# A minibinder against a tryptophan-bearing surface of a SWIM-type protein

A single tryptophan stands out in the largely helical site considered here, amid small, aliphatic and charged residues. The target is a SWIM-type domain-containing protein from Methanosarcinaceae, possibly one domain of it, and the binder is an 82-residue minibinder. All structures and outcomes described here are computed, and none is measured.

Target sequence: MPSESKDADPFKELRWSDLQDWAGGKATAKGMKYQDEERVKEIKRTPEDSLIARVQGTKTYFTEVSLENGELSSTCTCPVEHDCKHGVATVLEYLELVEQGEEVLVAAEGDPLILMARQGPALKDGETRDSHQVFRTELKESLEQMEKEELIDLLMNLSDRDSLLSRHLRDMLNLASGDTEGTVGDIYTELEEL

Starting binder: FRFRRLFNSGNYDEFFREMAKFMENVFEEMKREGEDEEDLREIEELIKRFMQLMQKYPGEEGFKEAEKIMKEFMDIVDDDDD

Folding the sequences together gives this model.
Amino acid sequence: MPSESKDADPFKELRWSDLQDWAGGKATAKGMKYQDEERVKEIKRTPEDSLIARVQGTKTYFTEVSLENGELSSTCTCPVEHDCKHGVATVLEYLELVEQGEEVLVAAEGDPLILMARQGPALKDGETRDSHQVFRTELKESLEQMEKEELIDLLMNLSDRDSLLSRHLRDMLNLASGDTEGTVGDIYTELEEL
Amino acid sequence: FRFRRLFNSGNYDEFFREMAKFMENVFEEMKREGEDEEDLREIEELIKRFMQLMQKYPGEEGFKEAEKIMKEFMDIVDDDDD
């Protein structure tokens, strides 16, 4: 029998009861309003058939929604962290785009949206040594798959938000005397030690 | 438009029934959590209007008014912060 896994889309079979069973009635209603207000700013599918999205609330949040064996789950950079209204909004946005016949792209390896959605919580109290090592391994693998231009963009964005990183980069530039090849190599080495 | 896809399991009648059940489930959840009595009354009134709409205009004629009711419903539920 021919495989139709790539064209099969279990999200299309979701009903309102599925969303309520997953996230609860109130979060489902709040997600409806979020999607209606066009707060889902960017949405893609992943190679694992999950959805990832950038959702604008009080802050910008990054959400990943998975549907495995009919069971919804989500993670998000918001304070709720799991199964939140941002996840509901993401599902609703996806379903609206599909109904409109619009294409929802599959994120390429190293896509910044994947990195942001899977960056993990900054939970200092909940972090273990094992989870930290898993994070570092996954981060290294993701960075190794990124193109040079994407790495440069990532570094620029991080330096804008982190004064210590900015200072390190400035110091490296002063030492390099304008040699861009050496500068790029030094920056990459610094990232690996983070 | 945003809920039309999820409730398309048959026809407009089923869509309205599922949406009404959704609103009733949220109402019961808010009641169990001890939400403000004024908000509960407003939600209950919206549910009654929605049920009456289903009886009078069970097809596409009622869809526009149903969207208005749902928007009012969502506004009441979304009084919380982010």

In the starting model, the binder's N-terminal loop lies over target W16, helix 1 crosses target G25 and K26, and helix 3 runs along target A29 to D36, ending in an acidic tail. Edits always refer to the binder. Each design is built on, and compared with, the best one so far, called the template.

## The N-terminal loop and helix 3

The first design is L6I/K71R. Binder L6, in the N-terminal loop, rests against target W16 and L95, while K71 in helix 3 forms a salt bridge with target D36. The L6I/K71R variant is predicted to bind more tightly than the starting binder, and it becomes the template. I6 touches target L92 and L95, and R71 keeps the salt bridge. Binder F7 also gains contact with target R15, and binder F73 with target A29. The branched isoleucine may fit the leucine patch better, or arginine may engage the carboxylate better, but the two effects cannot be separated.

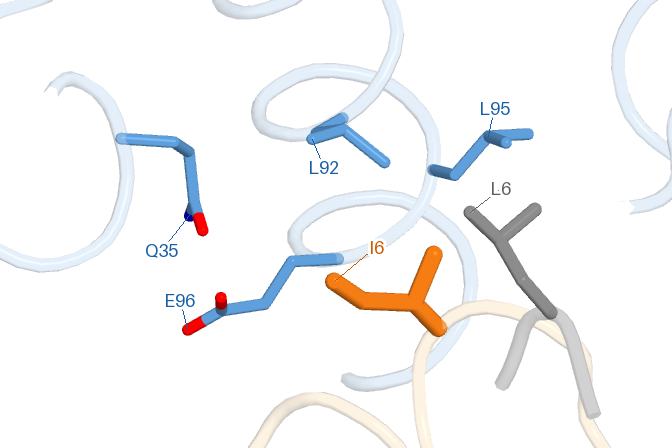
L6I near target Q35, L92, L95 and E96, with the old binder laid onto the new pose; the old side chain is gray, the new one orange and the target's residues blue. Throughout, dashed lines are the polar contacts of just the one model drawn; the text follows the consensus of the predictions, so the two can differ.

F73I replaces the helix 3 phenylalanine that now meets target A29. This edit is expected to lower affinity, so the template stays. I73 has no lasting contact with the target, and although binder F22 gains target W16, binder V77 loses target A29 and the new F7 contact disappears, as does that of I6 with target L95. Such scattered changes suggest that the ring helps to position the binder as a whole.

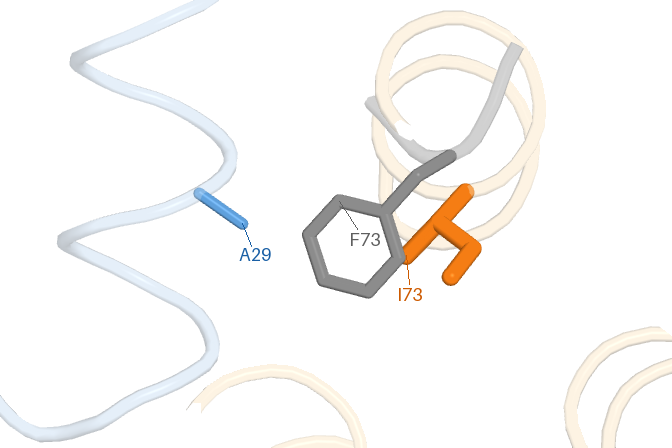
F73I, shown with target A29.

## Helix 1 and the acidic tail

V26L enlarges a helix 1 side chain that sits against target G25. When placed in the template, it shifts predicted binding very unfavorably and is dropped. L26 reaches both target G25 and K26, but binder N25 loses its hydrogen bond to target Q20, and binder E29 loses its packing and backbone hydrogen bond with target K26. A glycine lets a partner helix come very close, and the longer leucine probably disturbs that approach.

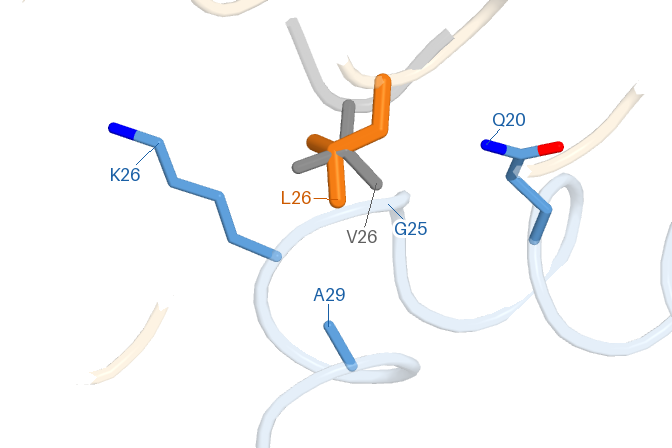
V26L among target Q20, G25, K26 and A29.

V26S/D78W/D82N changes the same valine and two aspartates of the tail. Binder D78 lies against target K30 and K33, forming a salt bridge with the latter, and D82 hydrogen-bonds to target T58 and Y61. The prediction marks this combination as strongly affinity-reducing, and it is set aside. The complex cannot be modelled with confidence, so its contacts are unknown. Losing a nonpolar contact and removing negative charge from a lysine-rich surface are both plausible causes.

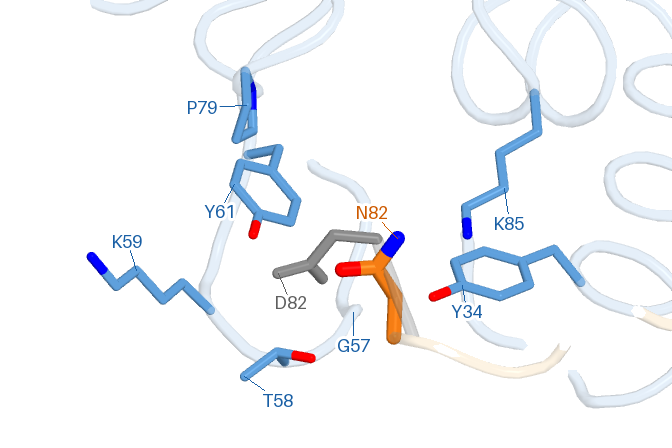
D82N, with nearby target residues including Y34, T58, Y61 and K85.

In E29N/V77K, the helix 1 glutamate being replaced hydrogen-bonds to the backbone of target G25 and K26, and the helix 3 valine touches target K26 and A29. On assessment, this binder is predicted to underperform the template by a wide margin. Again no reliable arrangement emerges. Asparagine may be too short to reach the backbone, and K77 would bring positive charge close to target lysines, though neither edit is tested alone.

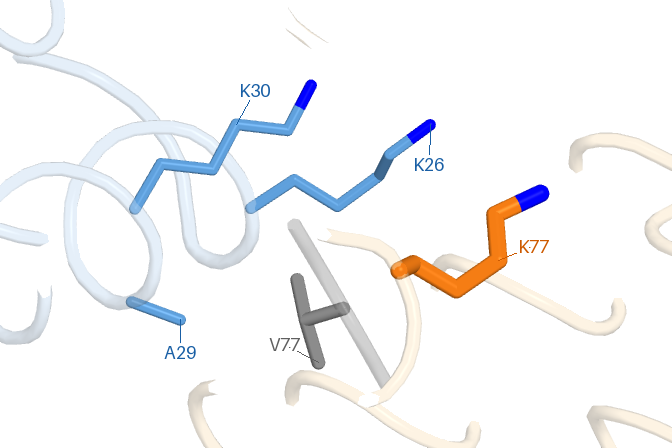
V77K near target K26, A29 and K30, with the variant laid onto the earlier design's pose.

R5F/E29R/D79E revisits that glutamate, along with binder R5, which leans on target E99, and D79, a tail residue without a steady partner. The variant should bind much less tightly than the template, according to the prediction, and its placement on the target is uncertain. Charge reversal beside target K26 is a reasonable suspect. Both designs that replace E29 fare badly, which is consistent with a role for its carboxylate, but both carry other edits.

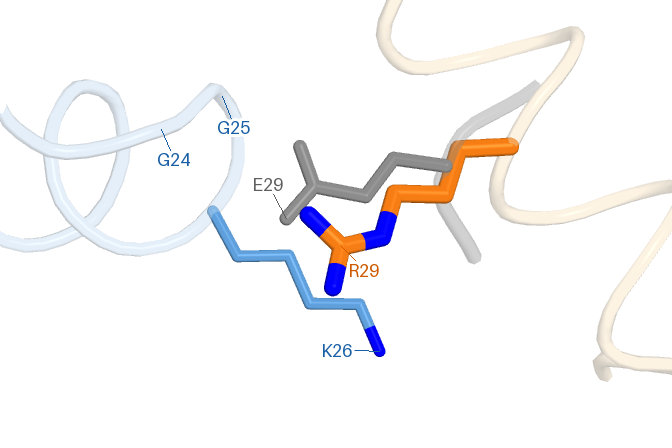
E29R beside target G24, G25 and K26.

F22P/D81L alters a helix 1 ring that contacts target Q20, T28, A29 and M32, and a tail aspartate that only grazes target Y34 and K85. The pair is expected to lower affinity greatly, and the template is retained. There is no trustworthy model of the complex to inspect. Proline is the likelier cause, since it removes a broad nonpolar surface and interrupts the backbone hydrogen bonding of a helix.

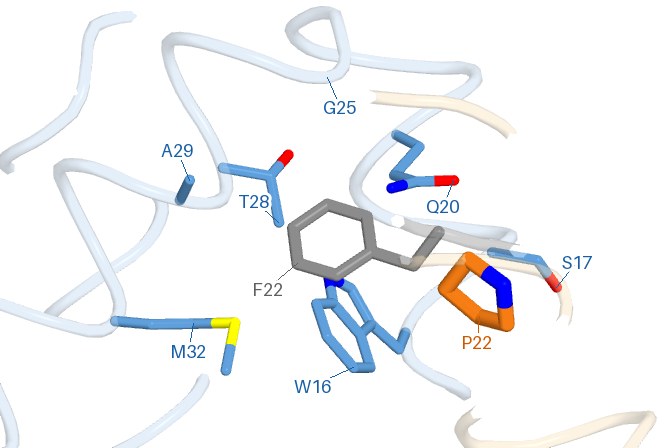
F22P, with surrounding target residues including W16, Q20, T28, A29 and M32.

## The surface around target W16, M32 and K33

M74F/D75T changes neighbors in helix 3. Binder M74 lies across target M32 and K33, while D75 forms a salt bridge with target K33 but is also close to the like charge of target E37. Placed in the template, these edits shift modelled binding sharply for the worse and are not kept. F74 meets target A29 and M32, T75 has no steady contact, and binder F73 loses target A29. Neither edited position now holds target K33, which may account for the decline.

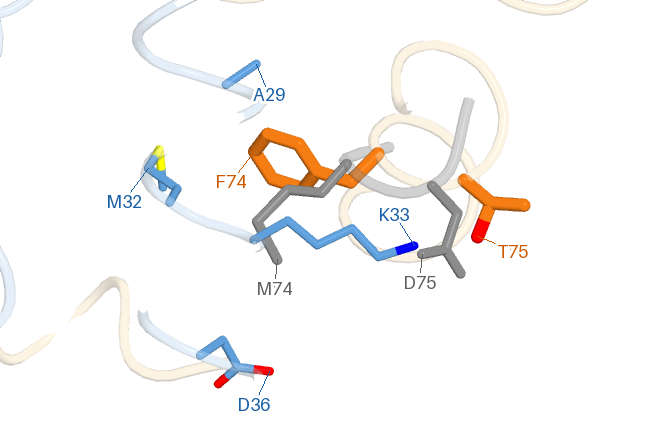
M74F/D75T facing target A29, M32, K33 and D36.

E18Q neutralizes a helix 1 glutamate that forms a salt bridge with target R15. The edit is predicted to be affinity-enhancing, and this design becomes the template. Q18 hydrogen-bonds to target W16, binder F22 gains contact with the same tryptophan, and binder R2 gains a hydrogen bond to the backbone of target D36. Binder E14 also loses its salt bridge with target R15, and binder F73 its contact with target A29, so that contact is evidently dispensable. Exposed salt bridges often contribute little, and closer engagement of the tryptophan appears to be worth more.

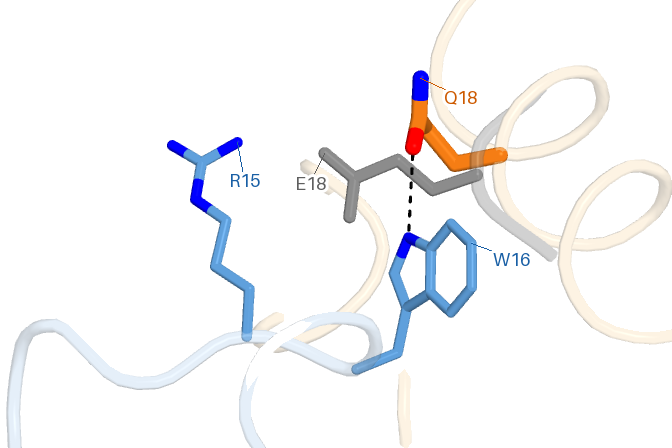
E18Q beside target R15 and W16.

F1S/M74F pairs a change at the binder's N-terminus, where F1 has no regular target contact, with another replacement of the methionine over target M32 and K33. This binder is predicted to perform about like the template, which remains in place. S1 stays free of the target, and F74 touches target A29, M32 and K33, while binder F3 loses target M32. Phenylalanine at position 74 can thus be accommodated with D75 present. That casts suspicion on D75T in the earlier pair, although the backgrounds differ.

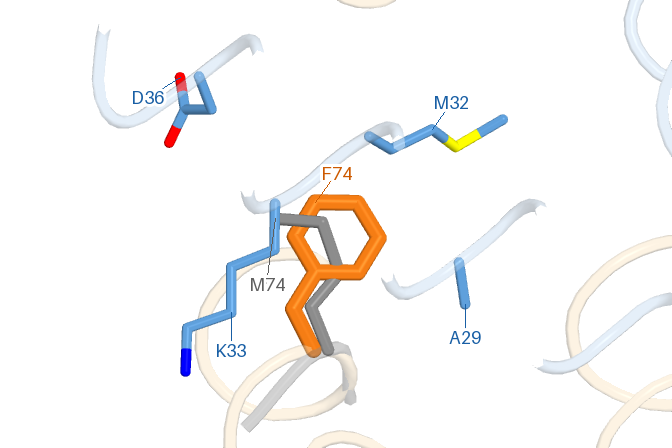
M74F against target A29, M32, K33 and D36.

F1S is then made alone, removing the same unpartnered ring. The F1S variant is predicted to bind far less tightly than the template and is dropped. S1 again has no steady contact, and the only notable change is a new hydrogen bond from binder R2 to the backbone of target Q35. The contacts do not explain this result. Its contrast with F1S/M74F warns against treating edits as additive.

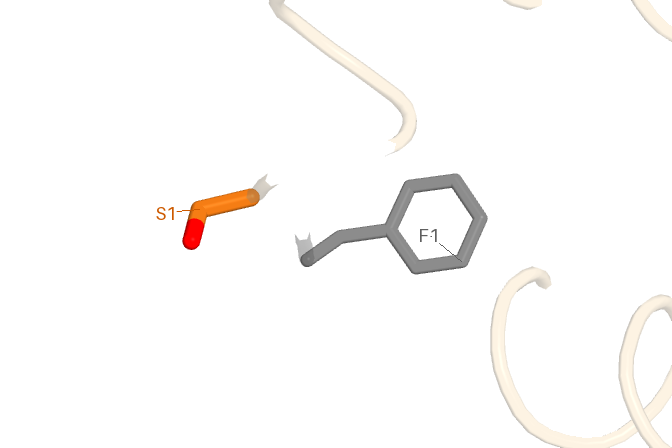
F1S, with no target residue close enough to be drawn.

M70W/D75Q returns to helix 3, where binder M70 touches target M32 and D75 pairs with target K33. These edits are expected to lower affinity, leaving the template unchanged. W70 still meets target M32, but Q75 only brushes target K33. Farther away, binder R2 trades its salt bridge with target D36 for one with target E93. Both neutral replacements of D75 lose the K33 salt bridge and accompany a decline, suggesting that the charge matters, although the bulk of W70 may contribute here.

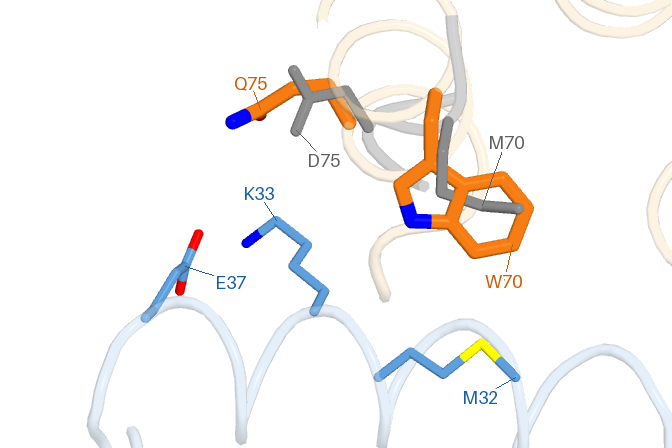
M70W/D75Q near target M32, K33 and E37.

## The N-terminal loop and the target's acidic rim

F7R puts a charge in place of a loop ring that rests on target W16 and M32. In the template, it shifts predicted binding very unfavorably and is not carried forward. R7 finds no stable partner, and binder R2 loses its salt bridge with target D36 and its hydrogen bond to target Q35. A new salt bridge between binder R5 and target E99 does not compensate. The ring probably anchors the loop on a nonpolar patch that suits arginine poorly.

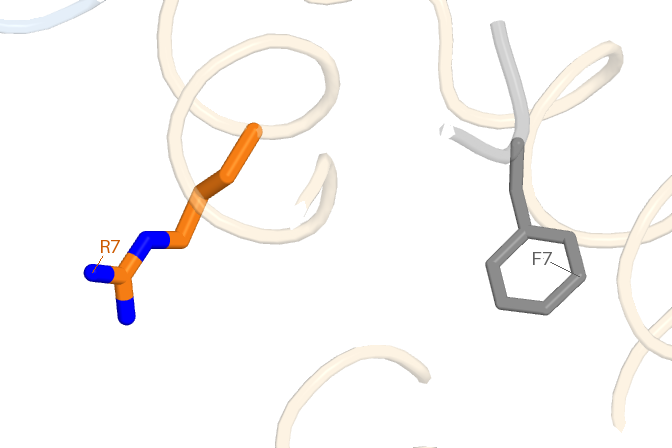
F7R, with the old binder laid onto the new pose and no target residue close enough to be drawn.

R5H/E35D/K56Q spans three parts of the binder. R5 by now makes only glancing contact with target K12, L95 and E99; E35, in the loop after helix 1, forms a salt bridge with target K26; and K56 in helix 2 has no steady target contact. The prediction labels the combination affinity-enhancing, and it becomes the template. H5 settles against target L95, D35 preserves the salt bridge, and Q56 remains unengaged. Binder R2 adds a salt bridge with target E38, and binder Q18 packs against target W16. A compact ring may seat the loop better, but no single edit can be credited.

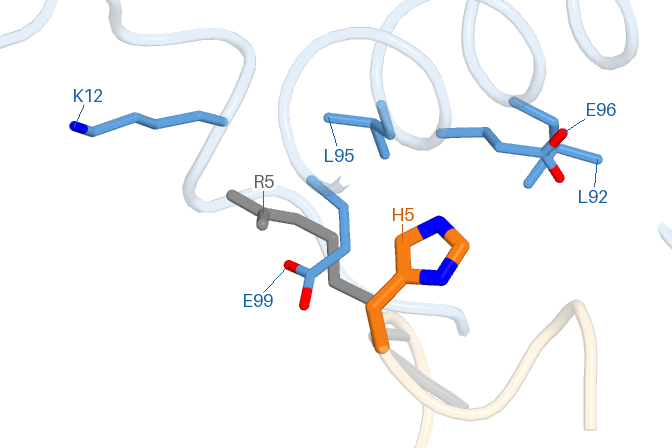
R5H among target K12, L92, L95, E96 and E99.

R2N shortens and neutralizes a loop arginine that hydrogen-bonds to target Q35 and forms salt bridges with target D36, E38 and E96. The resulting binder is predicted to underperform the template and is not kept. N2 makes only marginal contact with target E96. Binder F1 moves against target M32, Q35 and D36, while binder I6 loses its backbone hydrogen bond with target W16. Asparagine apparently lacks the reach and charge to hold this acidic cluster.

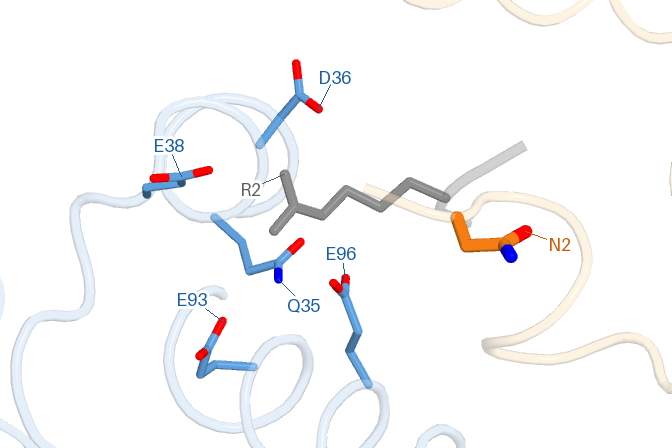
R2N near target Q35, D36, E38, E93 and E96.

## What the target wants from a binder

The best design overall carries R5H/L6I/E18Q/E35D/K56Q/K71R. It is predicted to bind far better than the starting binder, and its interface is modelled with confidence.

Final binder: FRFRHIFNSGNYDEFFRQMAKFMENVFEEMKREGDDEEDLREIEELIKRFMQLMQQYPGEEGFKEAEKIMREFMDIVDDDDD

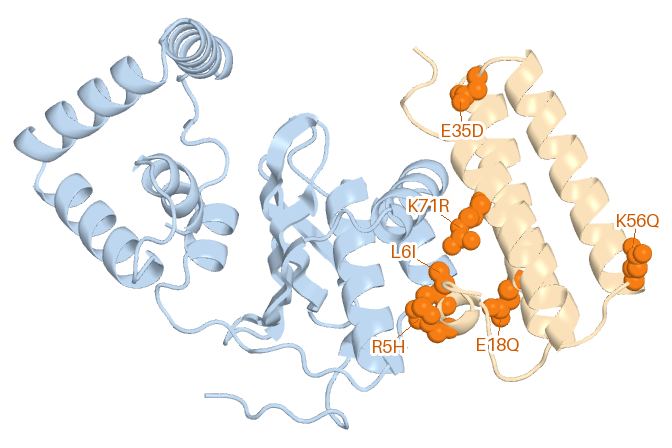
The final complex, with the target pale blue, the binder pale orange and the side chains that differ from the start as orange spheres.

The predictions favor nonpolar cover over target W16 and M32, supplied by binder F7 and F22, with a neutral hydrogen-bonding glutamine at position 18. Binder I6 and H5 extend this cover to target L92 and L95, though their benefit is seen only in combination with other edits. Opposite target G25, the compact V26 is preferred to leucine.

Around this center, the predictions favor complementary charge. Binder R2 serves the acidic cluster of target D36, E38 and E96, with R71 also pairing with D36. Acidic side chains at binder positions 29, 33 and 35 face target K26, and those at 75, 78 and 79 face target K30 and K33, although the evidence for them comes from combined edits or from contacts alone.

The changes to avoid, on these predictions, are arginine at position 7, a short neutral residue at 2, extra bulk at 26 and probably proline within helix 1 or positive charge facing the target's lysines. Binder F1 and F73 are also best retained, even though neither has a steady target contact in the final model.